A tyrosine on one of the target's loops marked one end of the binding site, and an arginine-rich helix marked the other. The target was a DUF4031 domain-containing protein from Cyanophyceae, possibly a single domain of it, and the binder was a helical minibinder of 82 residues. All structures and binding outcomes here were computed, and none was measured.

Target sequence: MAICVDFLVLQYPKSKQVARCGNLWCHLFEDAGDVEALHEFAIAIGLKKKYFQSHRFLPHYDLTPTLRARALKAGAIEKSSAEIVRKARLENRNA

Starting binder: SIEARKRRLAERSRGGLSPEVRREVYELVRAIRESATSLRDYRRAAHQLLQLFLDDDEELYELIERALDRAEEIVRRAFPSQ

Structure prediction before any mutation:
Amino acid sequence: MAICVDFLVLQYPKSKQVARCGNLWCHLFEDAGDVEALHEFAIAIGLKKKYFQSHRFLPHYDLTPTLRARALKAGAIEKSSAEIVRKARLENRNA
Amino acid sequence: SIEARKRRLAERSRGGLSPEVRREVYELVRAIRESATSLRDYRRAAHQLLQLFLDDDEELYELIERALDRAEEIVRRAFPSQ
């Protein structure tokens, strides 16, 4: 059970306004899907709950590079989100 | 370049899956496979590609994932000790 961040990846946004805010993002998530722990951590590093993304397989927040660094300092660990999504998809198909 | 292909795929896939989008996935995965210098390098690039399409259509995500899994077998044979 850990709060995790994945890689900073160059995104290709749909709008010019998002592009002007920077195109490098990562995800903040909890590796077992504990949404309450995720919200508490996110609020502690300065996110608002309204920024939460309720993705079916990876409940998460989107982080800028500055917020990613803050998350790591606050105890988040680096982990690939693709592994979590694969596991969650498999569990859903077998359910 | 690989980044240019990622941008093109992201742009073209906004209208959903089509034969053209499928072709772009296979070409992008091939480019990633051909640029890899190790299995670890390939896996990192594969995970970053999947991460980029996390919020897209699930069918597209699964197509990319399957294509990356198939290409991984080729990379394993090219770098057998790791």

Each design introduced substitutions into the best binder so far, the parent sequence, and was compared with it.

## Design 1

With E3D and R14M in its first helix, the binder was predicted to form the complex less readily. Binder E3 had hydrogen-bonded to the loop tyrosine, target Y12, which the shorter aspartate hardly reached. Methionine still lay against target K14 but could not replace arginine's hydrogen bonds to the backbone of target Y12 and P13. Either loss could have been responsible.

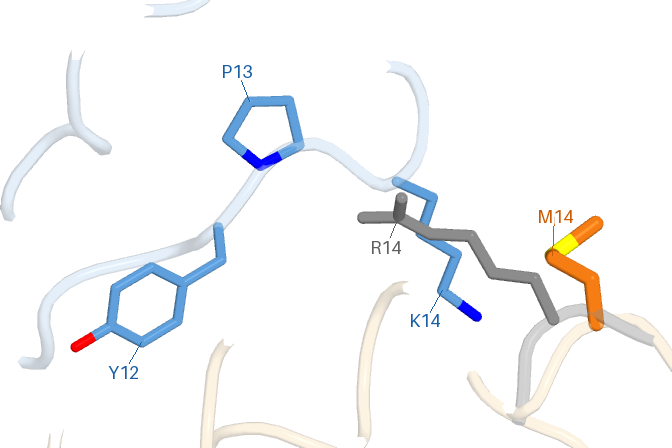
Binder R14M beside target Y12, P13 and K14, with the old side chain gray, the new one orange and target residues blue. In every panel, a dashed line is a polar contact in that particular model; the discussion ignores those that don't recur across predictions.

## Design 2

The binder was altered by L52N and E58D, and its predicted grip stayed about the same. In helix 3, asparagine gave up leucine's contact with target Q11 but hydrogen-bonded to the backbone of target L10. In helix 4, aspartate kept the salt bridge to target R56 and added one to target R89. Gains and losses may have balanced, and the parent sequence was retained.

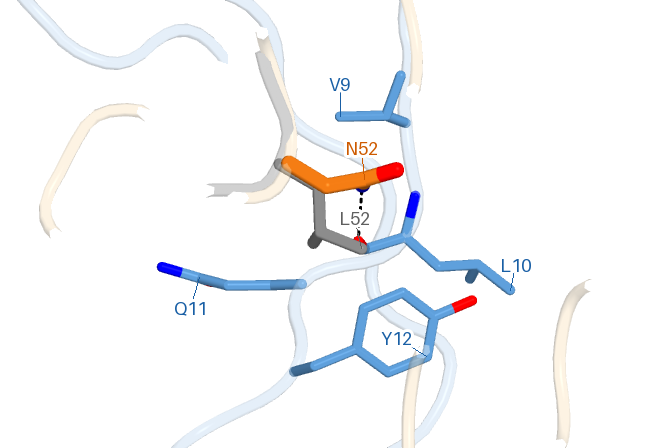
Binder L52N with target V9, L10, Q11 and Y12.

## Design 3

The K6L, L52Q variant was predicted to bind worse and was dropped. Leucine at position 6 rested on target Y12, as lysine had. Glutamine kept target V9 and bonded to the backbone of target L10, but left target Q11 and Y12. Binder E3 also lost a hydrogen bond to target Y12, so a weaker hold on the tyrosine was a possible cause.

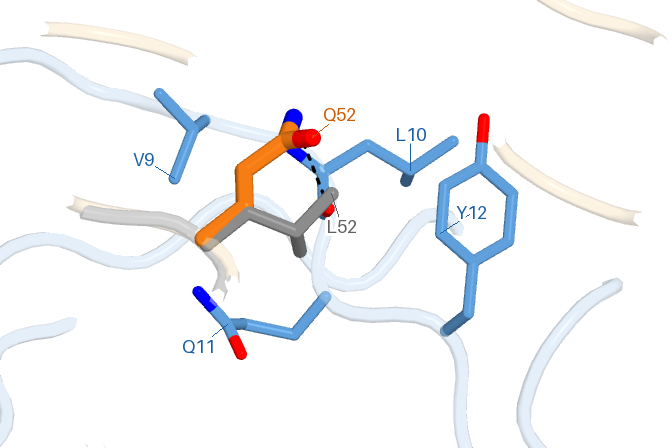
Binder L52Q with target V9, L10, Q11 and Y12.

## Design 4

After K6S, Q51D and D69N, the modelled complex formed far less readily, and the binder could not be placed with confidence. In the parent sequence, Q51 had hydrogen-bonded to target D6 and the backbone of target F7. An aspartate there would probably repel target D6, while D69N removed the charge that paired with target R86. Their separate effects were unresolved.

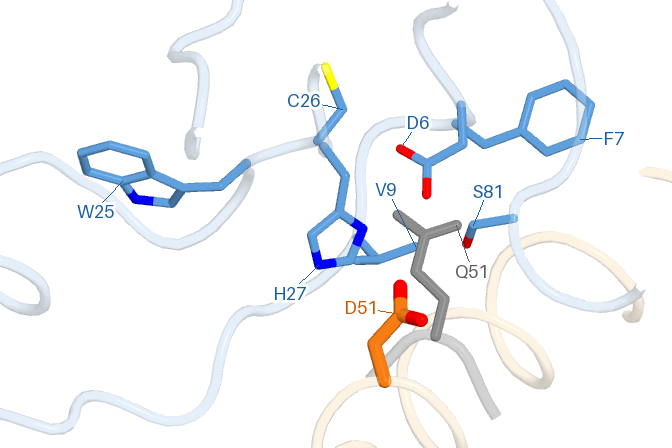
Binder Q51D with target D6, F7, V9 and H27.

## Design 5

R44M and L52I loosened the predicted grip. Methionine packed against target F7 as arginine had, though without a positive charge. Isoleucine, which branches closer to the backbone than leucine, kept target V9 and Y12 but missed target Q11. These small contact changes did not clearly explain the decline.

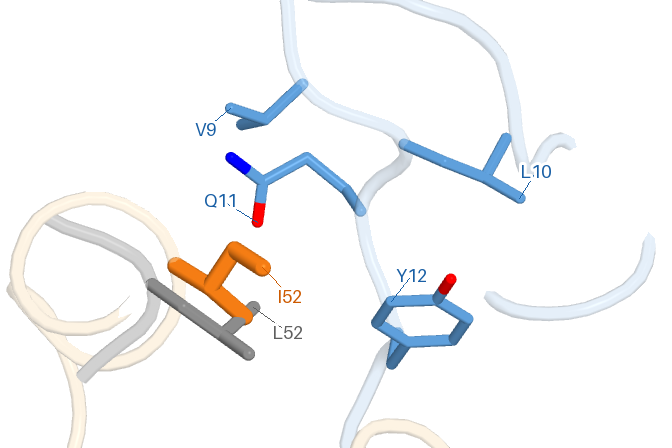
Binder L52I with target V9, L10, Q11 and Y12.

## Design 6

The L52Q, E58D variant was predicted to bind better and became the parent sequence. Glutamine touched only target V9, while aspartate bridged target R56 and R89. Binder E3 also gained contact with target L10, and binder L54 with target V85.

The added charge pairing plausibly helped, but design 2 had it without improving. Those designs differed only at position 52, so glutamine apparently suited this background better than asparagine, for reasons the contacts left unclear.

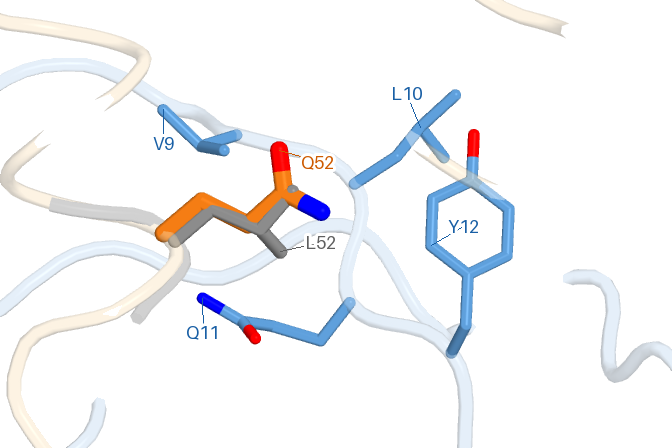
Binder L52Q beside the target loop residues V9, L10, Q11 and Y12.

## Design 7

With R7Q, Q52Y and L54V, the complex was expected to form far less readily. Binder L54, in the loop after helix 3, had nestled among target H27, H55, L58 and V85. The shorter valine kept only the backbone hydrogen bond to target H55, suggesting an underfilled pocket. The new tyrosine met target L10 instead of V9. Glutamine at position 7 stayed on target Y12, but binder E3 and R14 lost hydrogen bonds to that loop.

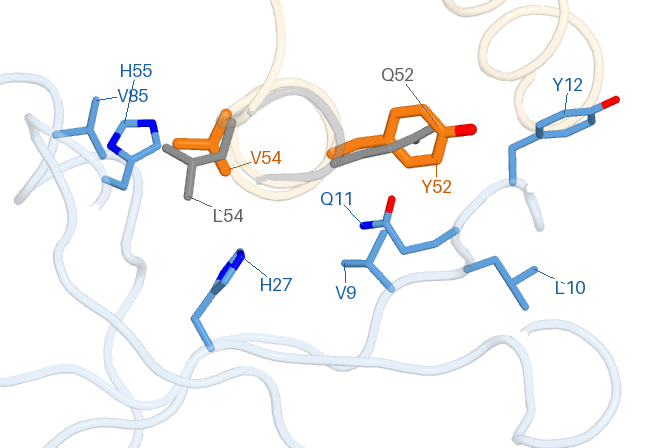
Binder L54V and Q52Y with target V9, L10, H27, H55 and V85.

## Design 8

The binder was altered by R14Y, R44Q and L54E, and its modelled grip loosened greatly. Tyrosine at position 14 made no lasting target contact, whereas glutamine at 44 preserved the packing on target F7. Glutamate exchanged leucine's packing for hydrogen bonds to target H27 and R89. These probably compensated poorly for putting a charge where a nonpolar side chain had fitted.

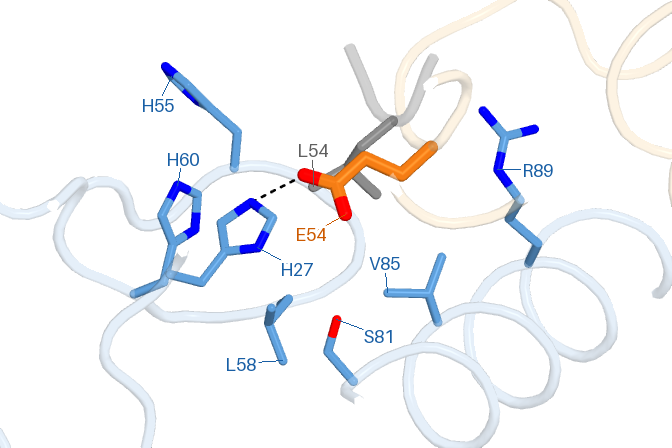
Binder L54E with target H27, H55, L58, V85 and R89.

## Design 9

The L54Q, E62L, E65L variant was predicted to bind far worse, with no reliable binding arrangement. It made the pocket residue polar and removed the helix 4 carboxylates that had paired with target R89 and R86. Both changes ran against the local chemistry, although their shares of the loss were unknown.

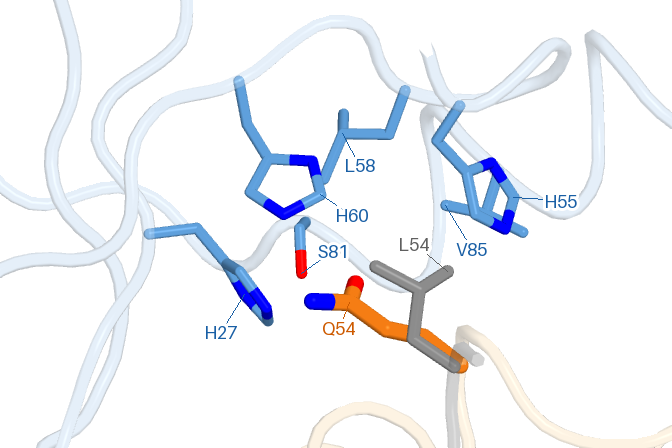
Binder L54Q, laid onto the earlier design's pose, with target H27, H55, L58 and V85.

## Design 10

After Q52L, D58E and D69A, the complex was predicted to form far less readily. Leucine regained target Q11 and Y12, and glutamate still bridged target R56 and R89. Alanine, however, could not pair with target R86, and binder E65 lost its salt bridge to that arginine too. Because the other substitutions merely restored starting residues, the loss of pairing at target R86 was a likely contributor.

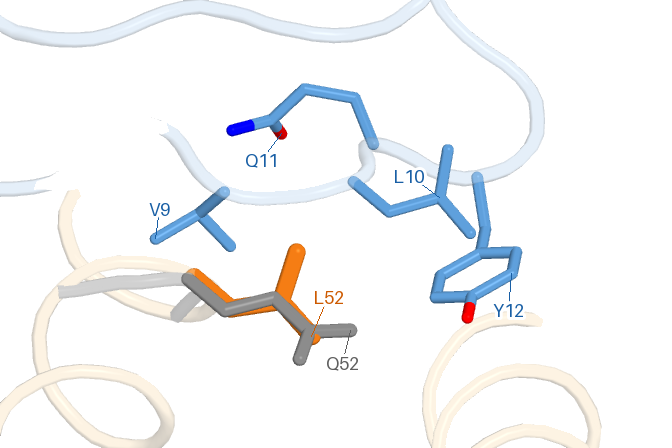
Binder Q52L with target V9, L10, Q11 and Y12.

## Design 11

V29A, H47D and D56S tightened the predicted grip, and all three passed into the parent sequence. Binder positions 29 and 56 had no persistent target contact before or after. In helix 3, aspartate kept histidine's hydrogen bond to target S80 and its packing on target S80 and A82, but sat near the like charge of target E83. Binder R14 lost its bond to the backbone of target P13. The contacts did not explain the gain, and no single substitution could be credited.

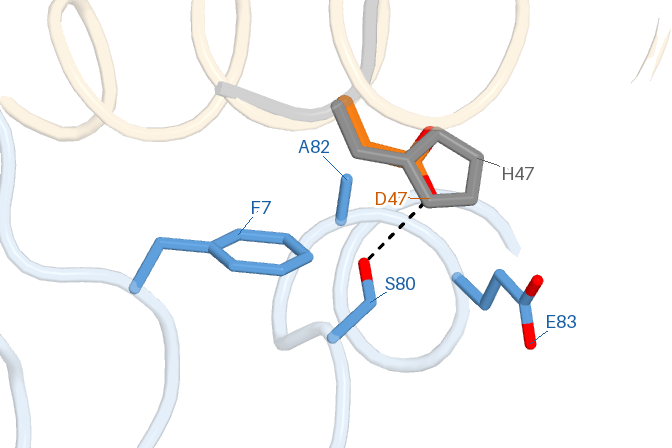
Binder H47D with target F7, S80, A82 and E83.

## Design 12

The P19E, Y61P variant was predicted to bind far worse and was discarded. Position 19, in helix 2, made no stable target contact with either residue. Binder Y61 had lain against target V85 and R89, whereas proline only grazed the arginine, and binder E62 lost its salt bridge to it. Besides removing the aromatic ring, proline may have distorted helix 4, since it cannot donate a backbone hydrogen bond.

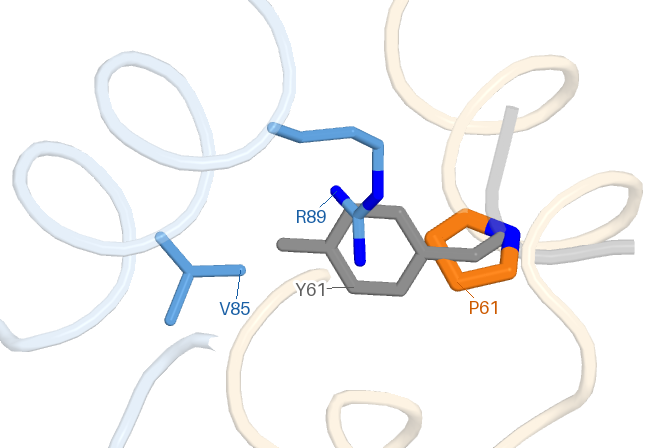
Binder Y61P with target V85 and R89.

## Design 13

With A10V, D47R and Q51T, the computed complex formed far less readily. Valine stayed on target Y12, but arginine lost the hydrogen bond to target S80 and touched only target A82. Threonine kept target V9 alone, apparently too short to reproduce glutamine's bonds to target D6 and F7 or its packing on target H27. Binder R14 also lost its hold on the tyrosine loop.

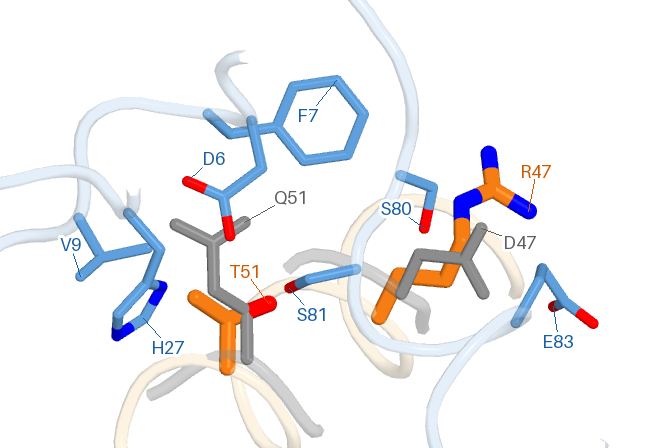
Binder Q51T and D47R with target D6, F7, V9, H27, S80 and E83.

## Design 14

The binder was altered by E3L, D47I and L54N, which greatly loosened its predicted grip. Leucine at position 3 kept target L10 but lost Y12, and isoleucine left target S80 and A82 for F7. Asparagine retained target V85 and bonded to target S81 and R89, but lost target H27, H55 and L58. Binder E62 and E65 reached target R93, suggesting a shifted binder whose new contacts did not repay the losses.

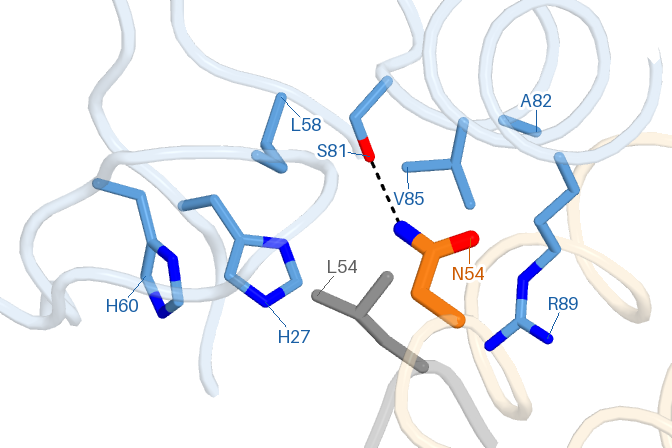
Binder L54N with target H27, L58, S81, V85 and R89.

## Design 15

The K6E, E62A variant was predicted to bind far worse. Alanine removed a salt bridge to target R89 and scarcely contacted it. Glutamate at position 6 packed on target Y12, which lysine had only brushed, yet binder E3 and R14 lost their hydrogen bonds to that residue. Both ends of the interface changed, so either substitution could have driven the result.

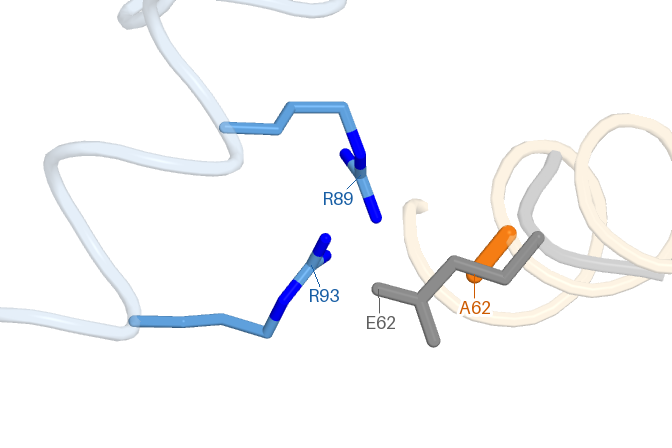
Binder E62A with target R89 and R93.

## Design 16

After Q51P, D58V and E62K, the complex was expected to form far less readily, and its geometry was uncertain. Proline removed the amide that had bonded to target D6 and F7, and may have disrupted helix 3. Valine eliminated the charge paired with target R56 and R89, while lysine placed a probably repulsive charge where glutamate had met target R89.

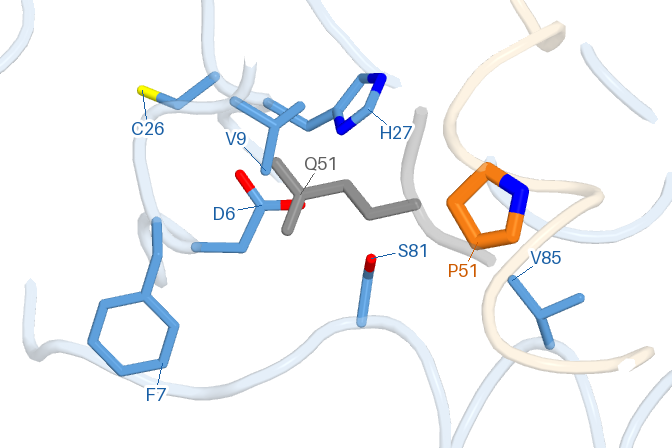
Binder Q51P with target D6, F7, V9 and H27.

## Design 17

A10D and L54Y loosened the predicted grip. Aspartate still touched target Y12, though it brought a charge beside the ring. Tyrosine kept packing on target H27, L58 and V85 and hydrogen-bonded to target S81 and the backbone of A82. However, position 54 lost target H55, and binder L50 lost target A82. The larger ring may have crowded the pocket, but its effect was not isolated.

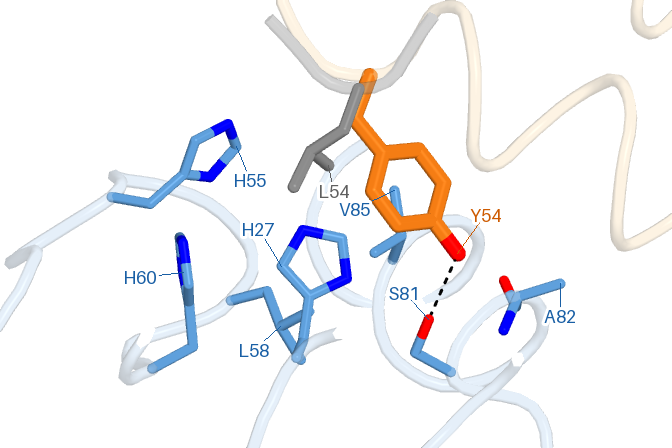
Binder L54Y with target H27, H55, L58, S81, A82 and V85.

## Final sequence and site preferences

The best binder was design 11, carrying V29A, H47D, L52Q, D56S and E58D. It was predicted to bind far better than the starting binder, with a confidently modelled interface.

Final binder: SIEARKRRLAERSRGGLSPEVRREVYELARAIRESATSLRDYRRAADQLLQQFLDSDDELYELIERALDRAEEIVRRAFPSQ

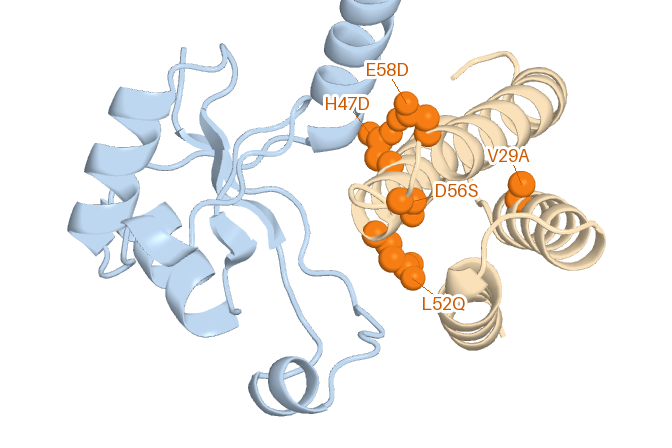
The final complex, with the target pale blue, the binder pale orange and side chains that differ from the start as orange spheres.

Because substitutions were always combined, the preferences at individual positions remained inferences. At the centre, the predictions favored binder Q51, with a long, neutral amide reaching target D6 and F7, and binder L54, with a medium-sized nonpolar side chain among target H27, H55, L58 and V85. Every design replacing either fared worse. Nearby, they favored binder D47 bonding to target S80, and binder Q52 when combined with D58.

Along helix 4, the predictions favored acids at binder positions 58, 62, 65 and 69, facing target R56, R86 and R89, with binder Y61 against target V85 and R89. Around target Y12, they favored long hydrogen-bonding side chains at binder E3 and R14, with R7 and A10 providing packing. They disfavored removing or reversing the helix 4 charges, placing proline at positions 51 or 61, and trading the packing of binder L54 for polar contacts.